Binder substitutions against a Clostridiales metallopeptidase family protein

The target was a metallopeptidase family protein from Clostridiales bacterium.

Target sequence: MLSIDRFTALLGEAASEIPKEIFEGLNLGIGVVEHSKTNHATASGSPAYILGEYRVSHGMGRGILLYYGSFMRVYPDLEDDARAFELIKDVLKHELTHHLEHQAGSRDLEMADAKRLLDM

Starting minibinder sequence: MSKDEELEEIIKGDYSYEEKVEKAMEVLGISREDAEAIVNVLLELLLTPEEAAKYPVRIAKGRLIIGRVTSKGLGFILYKN

Folding the sequences together gives this model.
């Protein structure tokens, strides 16, 4: 089972591979949360675990949370660092897409350029 | 006595945002810009949204912070990416 210390280290490595411009304005940084989080699933369905979340708070707060507990519930047998790294990076990039959309507002051309940078 | 326990007390204590930053600088021996980034992440992780809302979260020019809170304490990594 992947430890939270190792998870956090892999997250840091993933972040270092993303162009620094993508993180501009992310003033609440990235938080790793030990517990799991579920969405409000459909009435009869199984709960869906939330792996990551982009947060916008009052004022200027913009941040990303990754739910370590959710990763361990969805991928309980995850022990291979290379696979964990790619999974963590994919989730981080997904949440960064929301950050880019938020910063771009209604400026679709700039958003398309930023999304191309994120996918490189 | 640990740095993690000191940081938690600073964030949860009745200090102004500027006081929290200055105390974090002292505990960690880091720049004001990096301390601001750390304080911002820890406010998000350690306080309820209602509690955190009273602090003026600013655009930090420090390094990217990856922080965590567990039952065993705090942790964070500074990245320059």
């Amino acid at each position: 089972m992947l430890s939270i210390d190792r998870f956090t280290a892999l997250l840091g490595e993933a972040a270092s591979e993303i162009p620094k411009e993508i993180f501009e304005g992310l003033n609440l940084g990235i938080g790793v949360v030990e517990h799991s989080k579920t969405n409000h699933a459909t009435a009869s369905g199984s709960p869906a675990y939330i792996l990551g979340e982009y947060r916008v708070s009052h004022g200027m707060g913009r941040g990303i949370l990754l739910y370590y507990g959710s990763f361990m519930r969805v991928y309980p047998d995850l022990e291979d660092d290379a696979r964990a790294f790619e999974l963590i990076k994919d989730v981080l990039k997904h949440e960064l897409t929301h950050h880019l959309e938020h910063q771009a507002g209604s400026r679709d051309l700039e958003m398309a350029d930023a999304k191309r940078l994120l996918d490189m | 006595m640990s740095k993690d326990e000191e940081l938690e007390e600073i964030i949860k204590g009745d200090y102004s945002y500027e006081e929290k930053v200055e105390k974090a600088m002292e505990v960690l021996g880091i720049s004001r810009e990096d301390a601001e980034a750390i304080v911002n992440v820890l406010l998000e992780l350690l306080l309820t949204p209602e509690e955190a809302a009273k602090y003026p979260v600013r655009i930090a020019k420090g390094r990217l912070i990856i922080g965590r809170v567990t039952s065993k304490g705090l942790g964070f990594i500074l990245y320059k990416n």

All structures and outcomes here were computed rather than measured, so real binding may differ.

1. The first candidate combined I66Y and S71Y. In the starting binder, the initial parent, I66 on strand 1 lay against target L11 and I30, while the backbone of loop residue S71 hydrogen-bonded to target E34. When it came to this pair, predicted binding got far worse, and the parent stayed. The candidate could not be placed reliably on the target. Tyrosine may have been too large for the hydrophobic site around position 66, although S71Y could also have contributed.

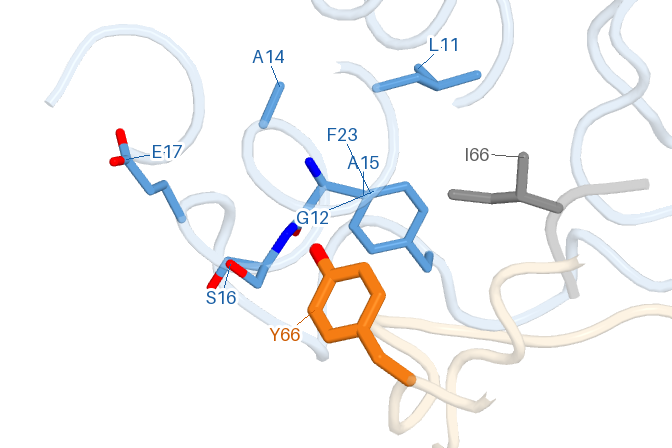
I66Y overlaid on the parent's pose near target L11, A15 and F23, with the old side chain gray, the new one orange and target residues blue. The close-ups each come from a single predicted structure, whose polar contacts are dashed; some don't hold up in repeat predictions, and the text doesn't count them.

2. V69I lengthened a strand 1 side chain that grazed target V32 and E34, and Y79K replaced a strand 2 ring resting on target G12. Provided both were present, the binder's hold was predicted to loosen, so neither was kept. No dependable complex emerged. A helical glycine leaves a shallow surface that an aromatic ring can cover, and lysine perhaps covered it poorly, but the substitutions were not separated.

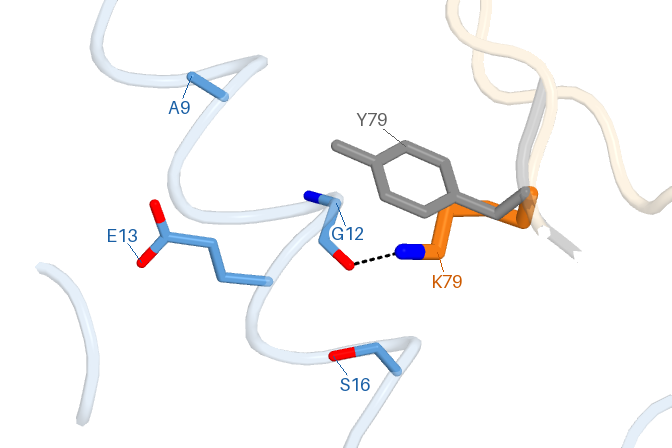
Y79K beside target A9, G12, E13 and S16.

3. E44Q neutralized a helix 3 residue that formed a salt bridge with target R55, while I65V shortened a strand 1 residue whose backbone paired with target I30. This candidate's predicted binding outperformed the parent's, and it became the new parent. Q44 hydrogen-bonded to the backbone of target L28 and nestled against target L28 and L65. V65 preserved the pairing, and binder V57 gained a backbone bond with target G59. A neutral amide plausibly suited the leucine-lined surface, though either substitution could have supplied the gain.

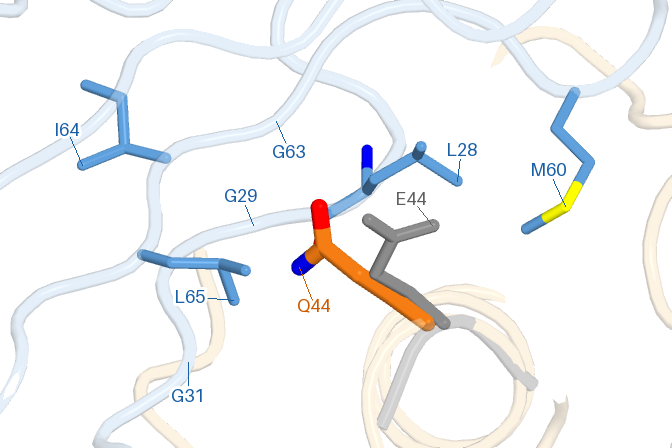
E44Q among target L28, M60, G63 and L65.

4. Q44W replaced that glutamine beside target L28 and L65. It came with R68Y on strand 1, where arginine touched target I4 and V32 and formed a salt bridge with target D5. Under these substitutions, the modelled interaction was essentially unaffected, and the parent was retained. W44 spread across target L28, R55, M60 and G63 through L65 and hydrogen-bonded to target S57, while Y68 met target T8 and V32. The salt bridge disappeared, as did binder N40's contacts with target N27 and L28, so gains and losses may have cancelled.

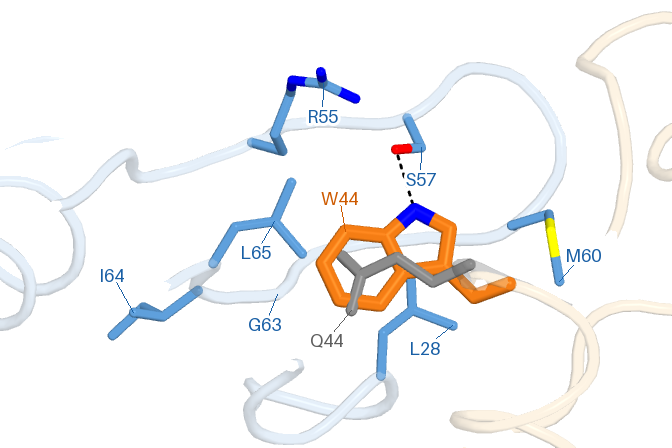
Q44W with target L28, R55, S57, M60 and L65.

5. R58L and I59T altered the loop before strand 1. In the parent, R58 only brushed target N27, and I59 had no consistent partner. With both in place, the target was predicted to be engaged better, and the pair was carried forward. L58 lay against target M60, and its backbone hydrogen-bonded to target N27 and M60, while T59 remained unengaged. Binder L64 gained contact with target G29, and binder V57 left target M60. Leucine beside methionine offered a plausible hydrophobic explanation, although an effect of T59 on loop shape could not be excluded.

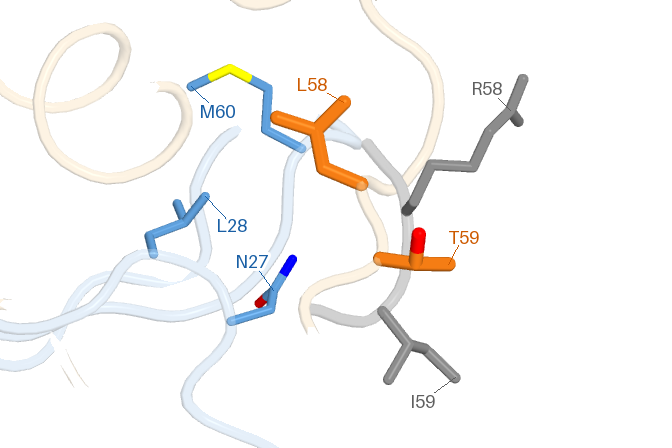
R58L and I59T near target N27, L28 and M60.

6. S71N changed the loop serine whose backbone bonded to target E34. The binder with S71N was a comparable hit to the parent in the prediction, and was not adopted. N71 merely skimmed target E34, while binder L64 and T70 lost their contacts with target G29 and I4, respectively. These interactions apparently contributed little.

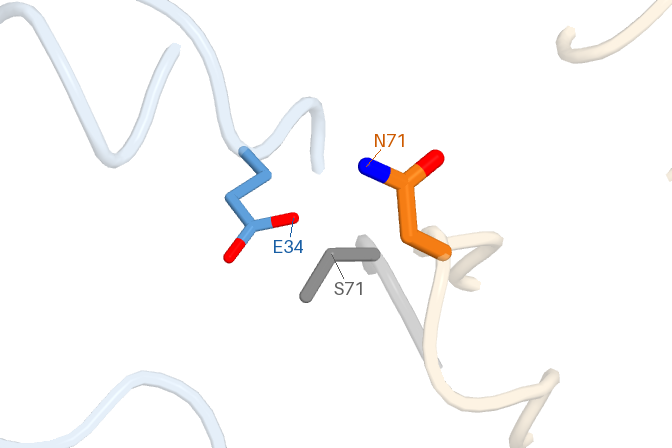
S71N next to target E34.

7. V41I added a carbon to a helix 3 side chain seated against target L28, G29 and I30. When it came to V41I, computed binding got worse, and valine stayed. Isoleucine touched the same residues, so the contacts did not explain the decline. There may simply have been too little room.

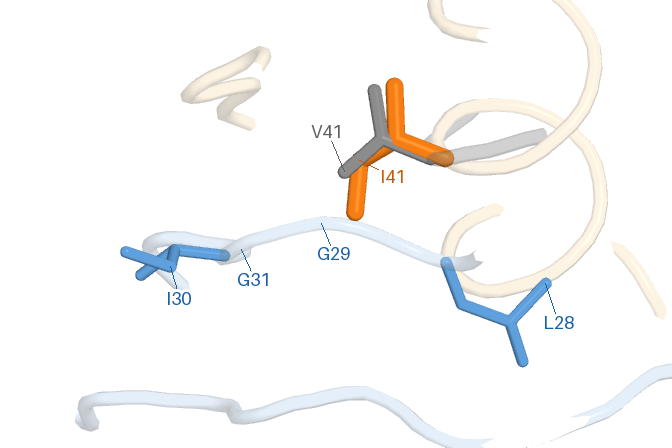
V41I facing target L28, G29, I30 and G31.

8. G67Y put a ring on the strand 1 glycine whose backbone paired with target I30 and V32, and I77V trimmed a strand 2 residue touching target T8. Provided these were present, the binder's hold was expected to loosen, and the parent stood. Y67 kept the pairing and leaned on target I30 and G31, but the binder shifted. Binder R68 reached target T8 as V77 drew away from it, binder N40 lost target N27 and L28, and binder V41 lost target G29. Making room for the ring may have displaced helix 3, with the shorter V77 possibly adding to the cost.

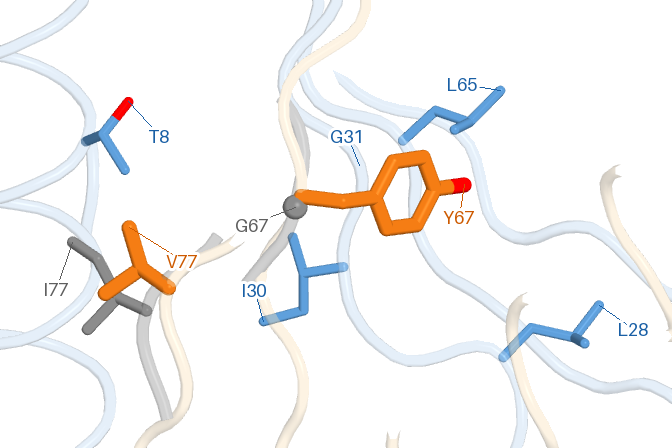
G67Y and I77V with target T8, L28, I30, G31 and L65.

9. N81L replaced the binder's C-terminal asparagine, which made only glancing contact with target K20. The N81L candidate's modelled binding surpassed the parent's, and it took over as parent. L81 settled against target K20 and F23, and the backbone of binder K80 hydrogen-bonded to target K20. Binder Y79 moved from target A15 and S16 to target G12, covering it and bonding to its backbone. Leucine probably anchored the terminus on the patch formed by the phenyl ring and the lysine's hydrocarbon stem.

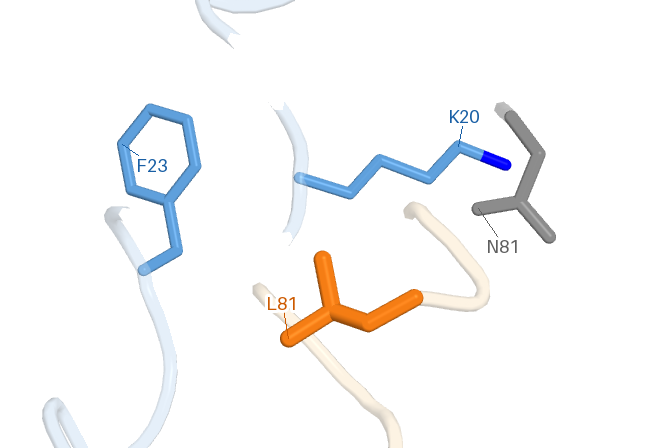
N81L near target K20 and F23, with the earlier binder overlaid on the candidate's pose.

10. V41I was paired with L64I on strand 1. In this parent, V41 touched target L28, and L64 touched target F23, G29 and I30. Under the double substitution, interaction was predicted to be strongly disfavored, and both were dropped. I41 moved to target G29 and I30, while I64 exchanged target G29 for L26. V41I had already been costly alone in an earlier parent, and the larger decline suggested that branching close to the backbone also suited position 64 poorly.

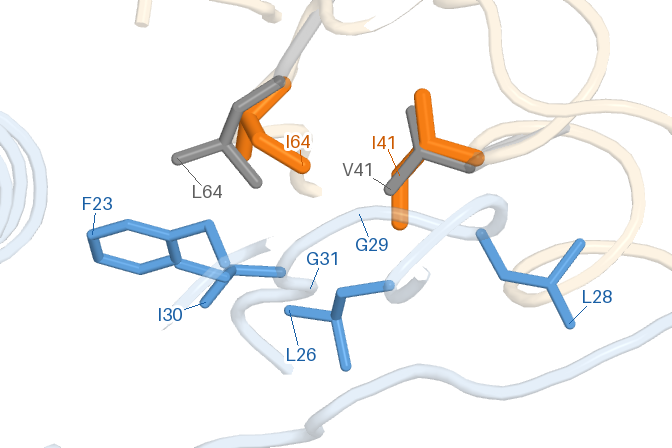
L64I and V41I beside target F23, L26, L28, G29 and I30.

11. L81R put a charged side chain where leucine had rested on target K20 and F23. With L81R in place, the target was engaged far worse in the prediction, so leucine remained. R81 still met target K20 but not F23. Binder Y79 and K80 lost their hydrogen bonds to the target, although binder S71 gained one to target E34. Losing the aromatic contact and bringing like charges together were the likely costs.

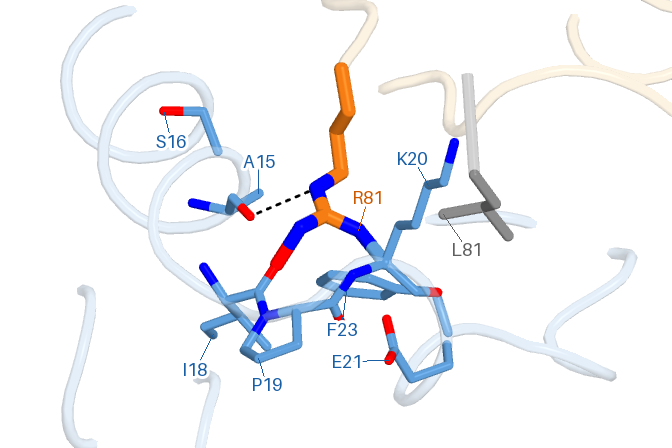
L81R near target K20, E21 and F23, with the earlier binder overlaid on the candidate's pose.

12. P56Q replaced a loop proline at the fringe of target G59 and M60, and K80D reversed the charge of the strand 2 residue whose backbone bonded to target K20. The binder with both was a far weaker predicted hit than the parent, and was set aside. Q56 hardly reached target G59, and D80 no longer made the bond to target K20. That loss, a more flexible loop without proline, or both may have been responsible.

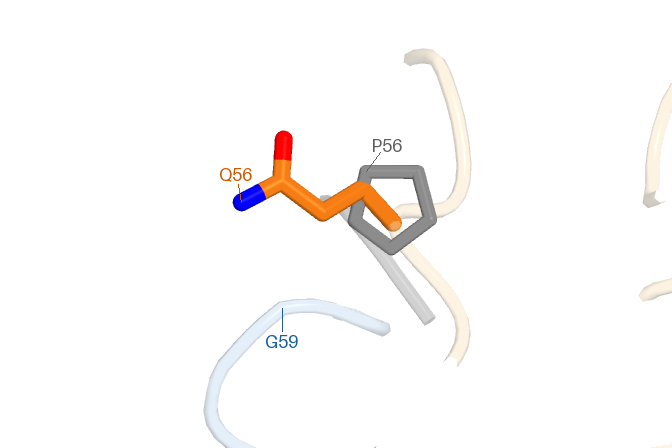
P56Q next to target G59.

13. L45N placed a polar amide on helix 3 where leucine covered target G31. When it came to L45N, expected binding got much worse, and the parent was kept. N45 only skirted target G31, V32 and V33. New hydrogen bonds from binder Q44 to target I64 and from binder S71 to target E34 evidently did not compensate. This stretch of target strand seemed to need a nonpolar cover.

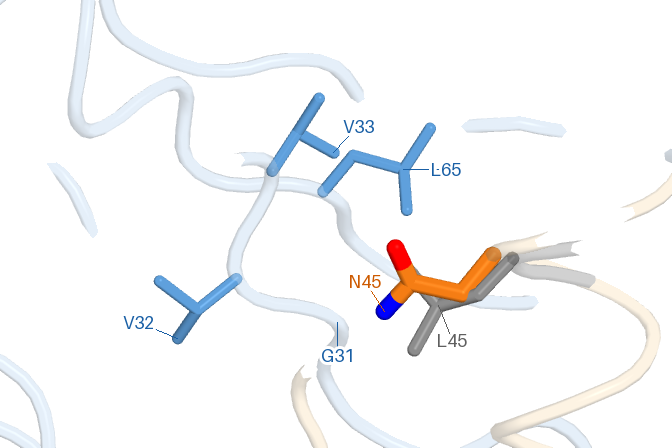
L45N facing target G31, V32, V33 and L65.

14. V57K and G67T changed residues that bonded through their backbones, loop residue V57 to target G59, and G67 to target I30 and V32. Provided both were present, the modelled hold loosened sharply, and neither was carried forward. K57 bonded to target G59 and lay along G59 through G61. T67 kept its pairing, and binder V69 and S71 added bonds to the target. However, the binder shifted, pulling its N40 from target N27 and L28 and its L43 from target M60. As with G67Y, added bulk may have pried helix 3 away, although V57K's share was unknown.

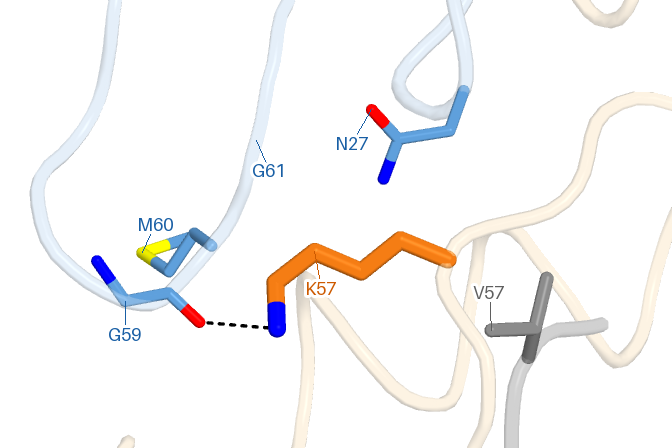
V57K near target N27, G59, M60 and G61, with the earlier binder overlaid on the candidate's pose.

15. I66H and I77M replaced the isoleucines lying against target L11 and I30 and against target T8, respectively. This candidate's computed binding fell far short of the parent's, and the parent stayed. Its placement was too uncertain to assign contacts. Histidine, like tyrosine earlier, brought a ring with polar character to an aliphatic site, which cast suspicion on position 66 without isolating it.

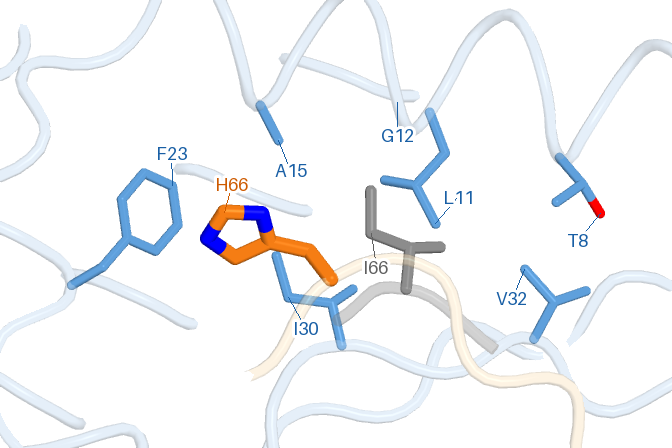
I66H among target T8, L11, F23, I30 and V32.

16. A52V enlarged a helix 4 residue touching target M60, and R68Y again replaced the arginine that met target I4, D5 and V32. Under this pair, predicted interaction was about the same, and the parent was retained. V52 left target M60 and only brushed target L28 and S57. Y68 contacted target I4, T8 and V32 and hydrogen-bonded to target D5. Together with candidate 4, this suggested that tyrosine's packing could stand in for the salt bridge.

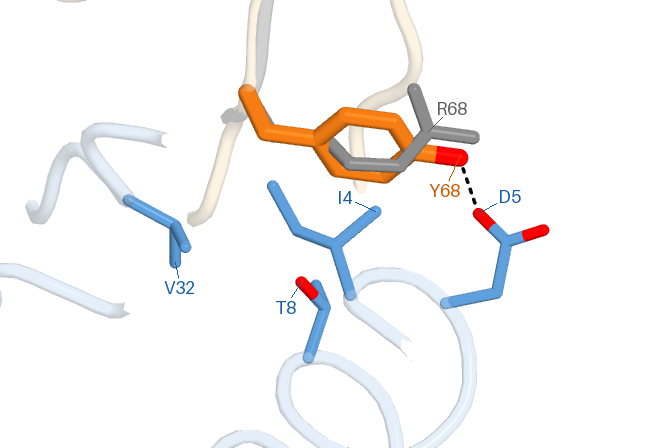
R68Y with target I4, D5, T8 and V32.

17. V65K introduced a long, charged side chain where the binder's backbone paired with target I30. With V65K in place, the target was expected to be engaged far worse, and valine was kept. No trustworthy bound arrangement was obtained. Lysine can make the same backbone bonds, so its length, its charge or its lower preference for strands was the probable cause.

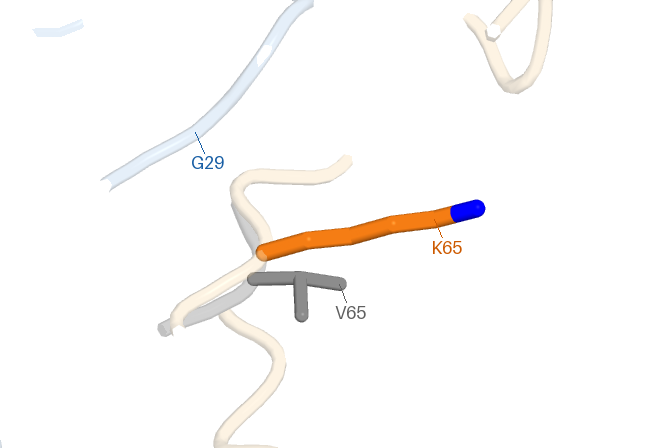
V65K next to target G29.

18. A60N changed a loop alanine touching target N27, and L64V shortened the leucine against target F23, G29 and I30. The binder with these substitutions was predicted to be a much weaker hit, leaving the parent in place. N60 scarcely met target N27, and V64 touched target L26 and G29 but lost F23 and I30. Binder S71 gained a bond to target E34. Valine plausibly lacked leucine's reach, though A60N may have shared the blame.

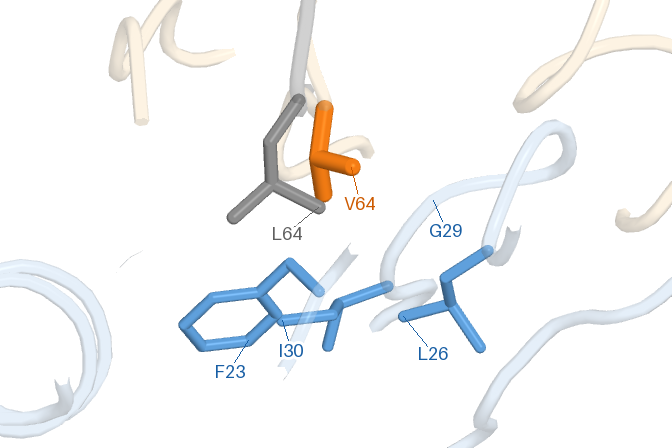
L64V beside target F23, L26, G29 and I30.

19. V65I restored the starting residue at a position paired with target I30, while G67V added a branched side chain to the glycine paired with target I30 and V32. When it came to this combination, modelled binding got far worse, and the parent stood. The pairing survived and even extended through binder V69 to target V32 and E34. Yet binder R68, T70 and K80 lost contacts with target V32, I4 and K20, respectively. Crowding at position 67 perhaps outweighed the extra backbone bonds, with the reversal at 65 another possible cost.

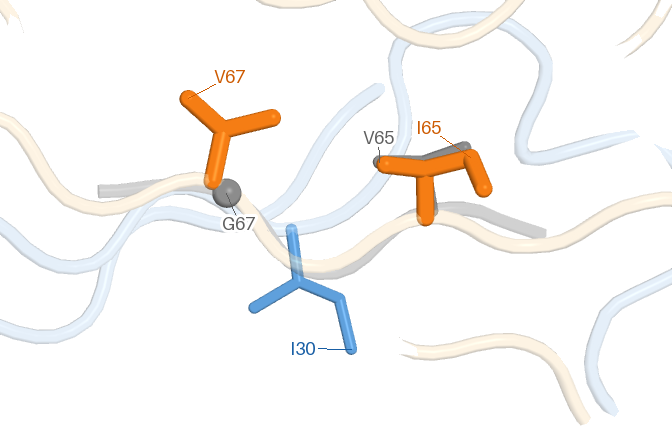
G67V and V65I beside target I30.

The best design overall was candidate 9, which carried E44Q, R58L, I59T, I65V and N81L. Its predicted binding was far better than that of the starting binder, and its interface was modelled with confidence.

Final sequence: MSKDEELEEIIKGDYSYEEKVEKAMEVLGISREDAEAIVNVLLQLLLTPEEAAKYPVLTAKGRLVIGRVTSKGLGFILYKL

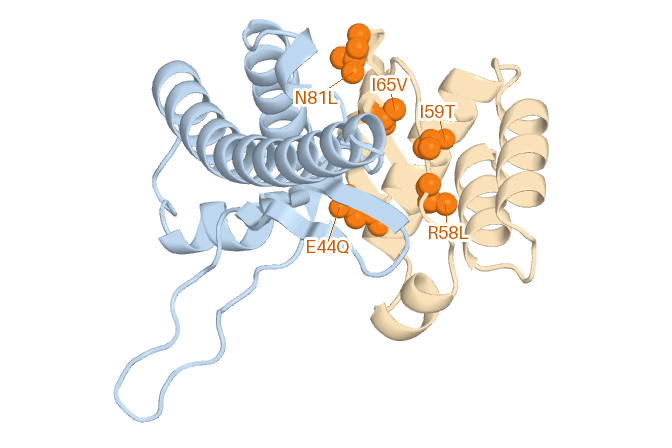
The whole final complex, with the target pale blue, the binder pale orange and side chains that differ from the start as orange spheres.

The predictions favored a binder that paired its strand 1 with target I30 and V32 and surrounded that pairing with closely fitted nonpolar side chains. On the strand, this meant leucine at 64 reaching target F23, valine at 65, isoleucine at 66 against target L11 and I30, and glycine at 67. The evidence for 64, 66 and 67 came only from paired substitutions.

On binder helix 3, the predictions preferred valine at 41, leucine at 45 over target G31, and a neutral glutamine at 44 beside target L28 and L65, with binder N40 bonded to target N27. Leucine at binder position 58 met target M60, and leucine at 81 covered target K20 and F23. Of the adopted substitutions, only N81L was tested alone. Binder positions 68 and 71 appeared more tolerant, accepting tyrosine and asparagine, respectively.

The predictions argued against positive charge at binder positions 65 and 81, a polar amide at 45, extra bulk at 41 and, less certainly, rings at 66, branching near the backbone at 64 and side chains at 67. Additional hydrogen bonds did not rescue predicted binding when the surrounding nonpolar fit was lost.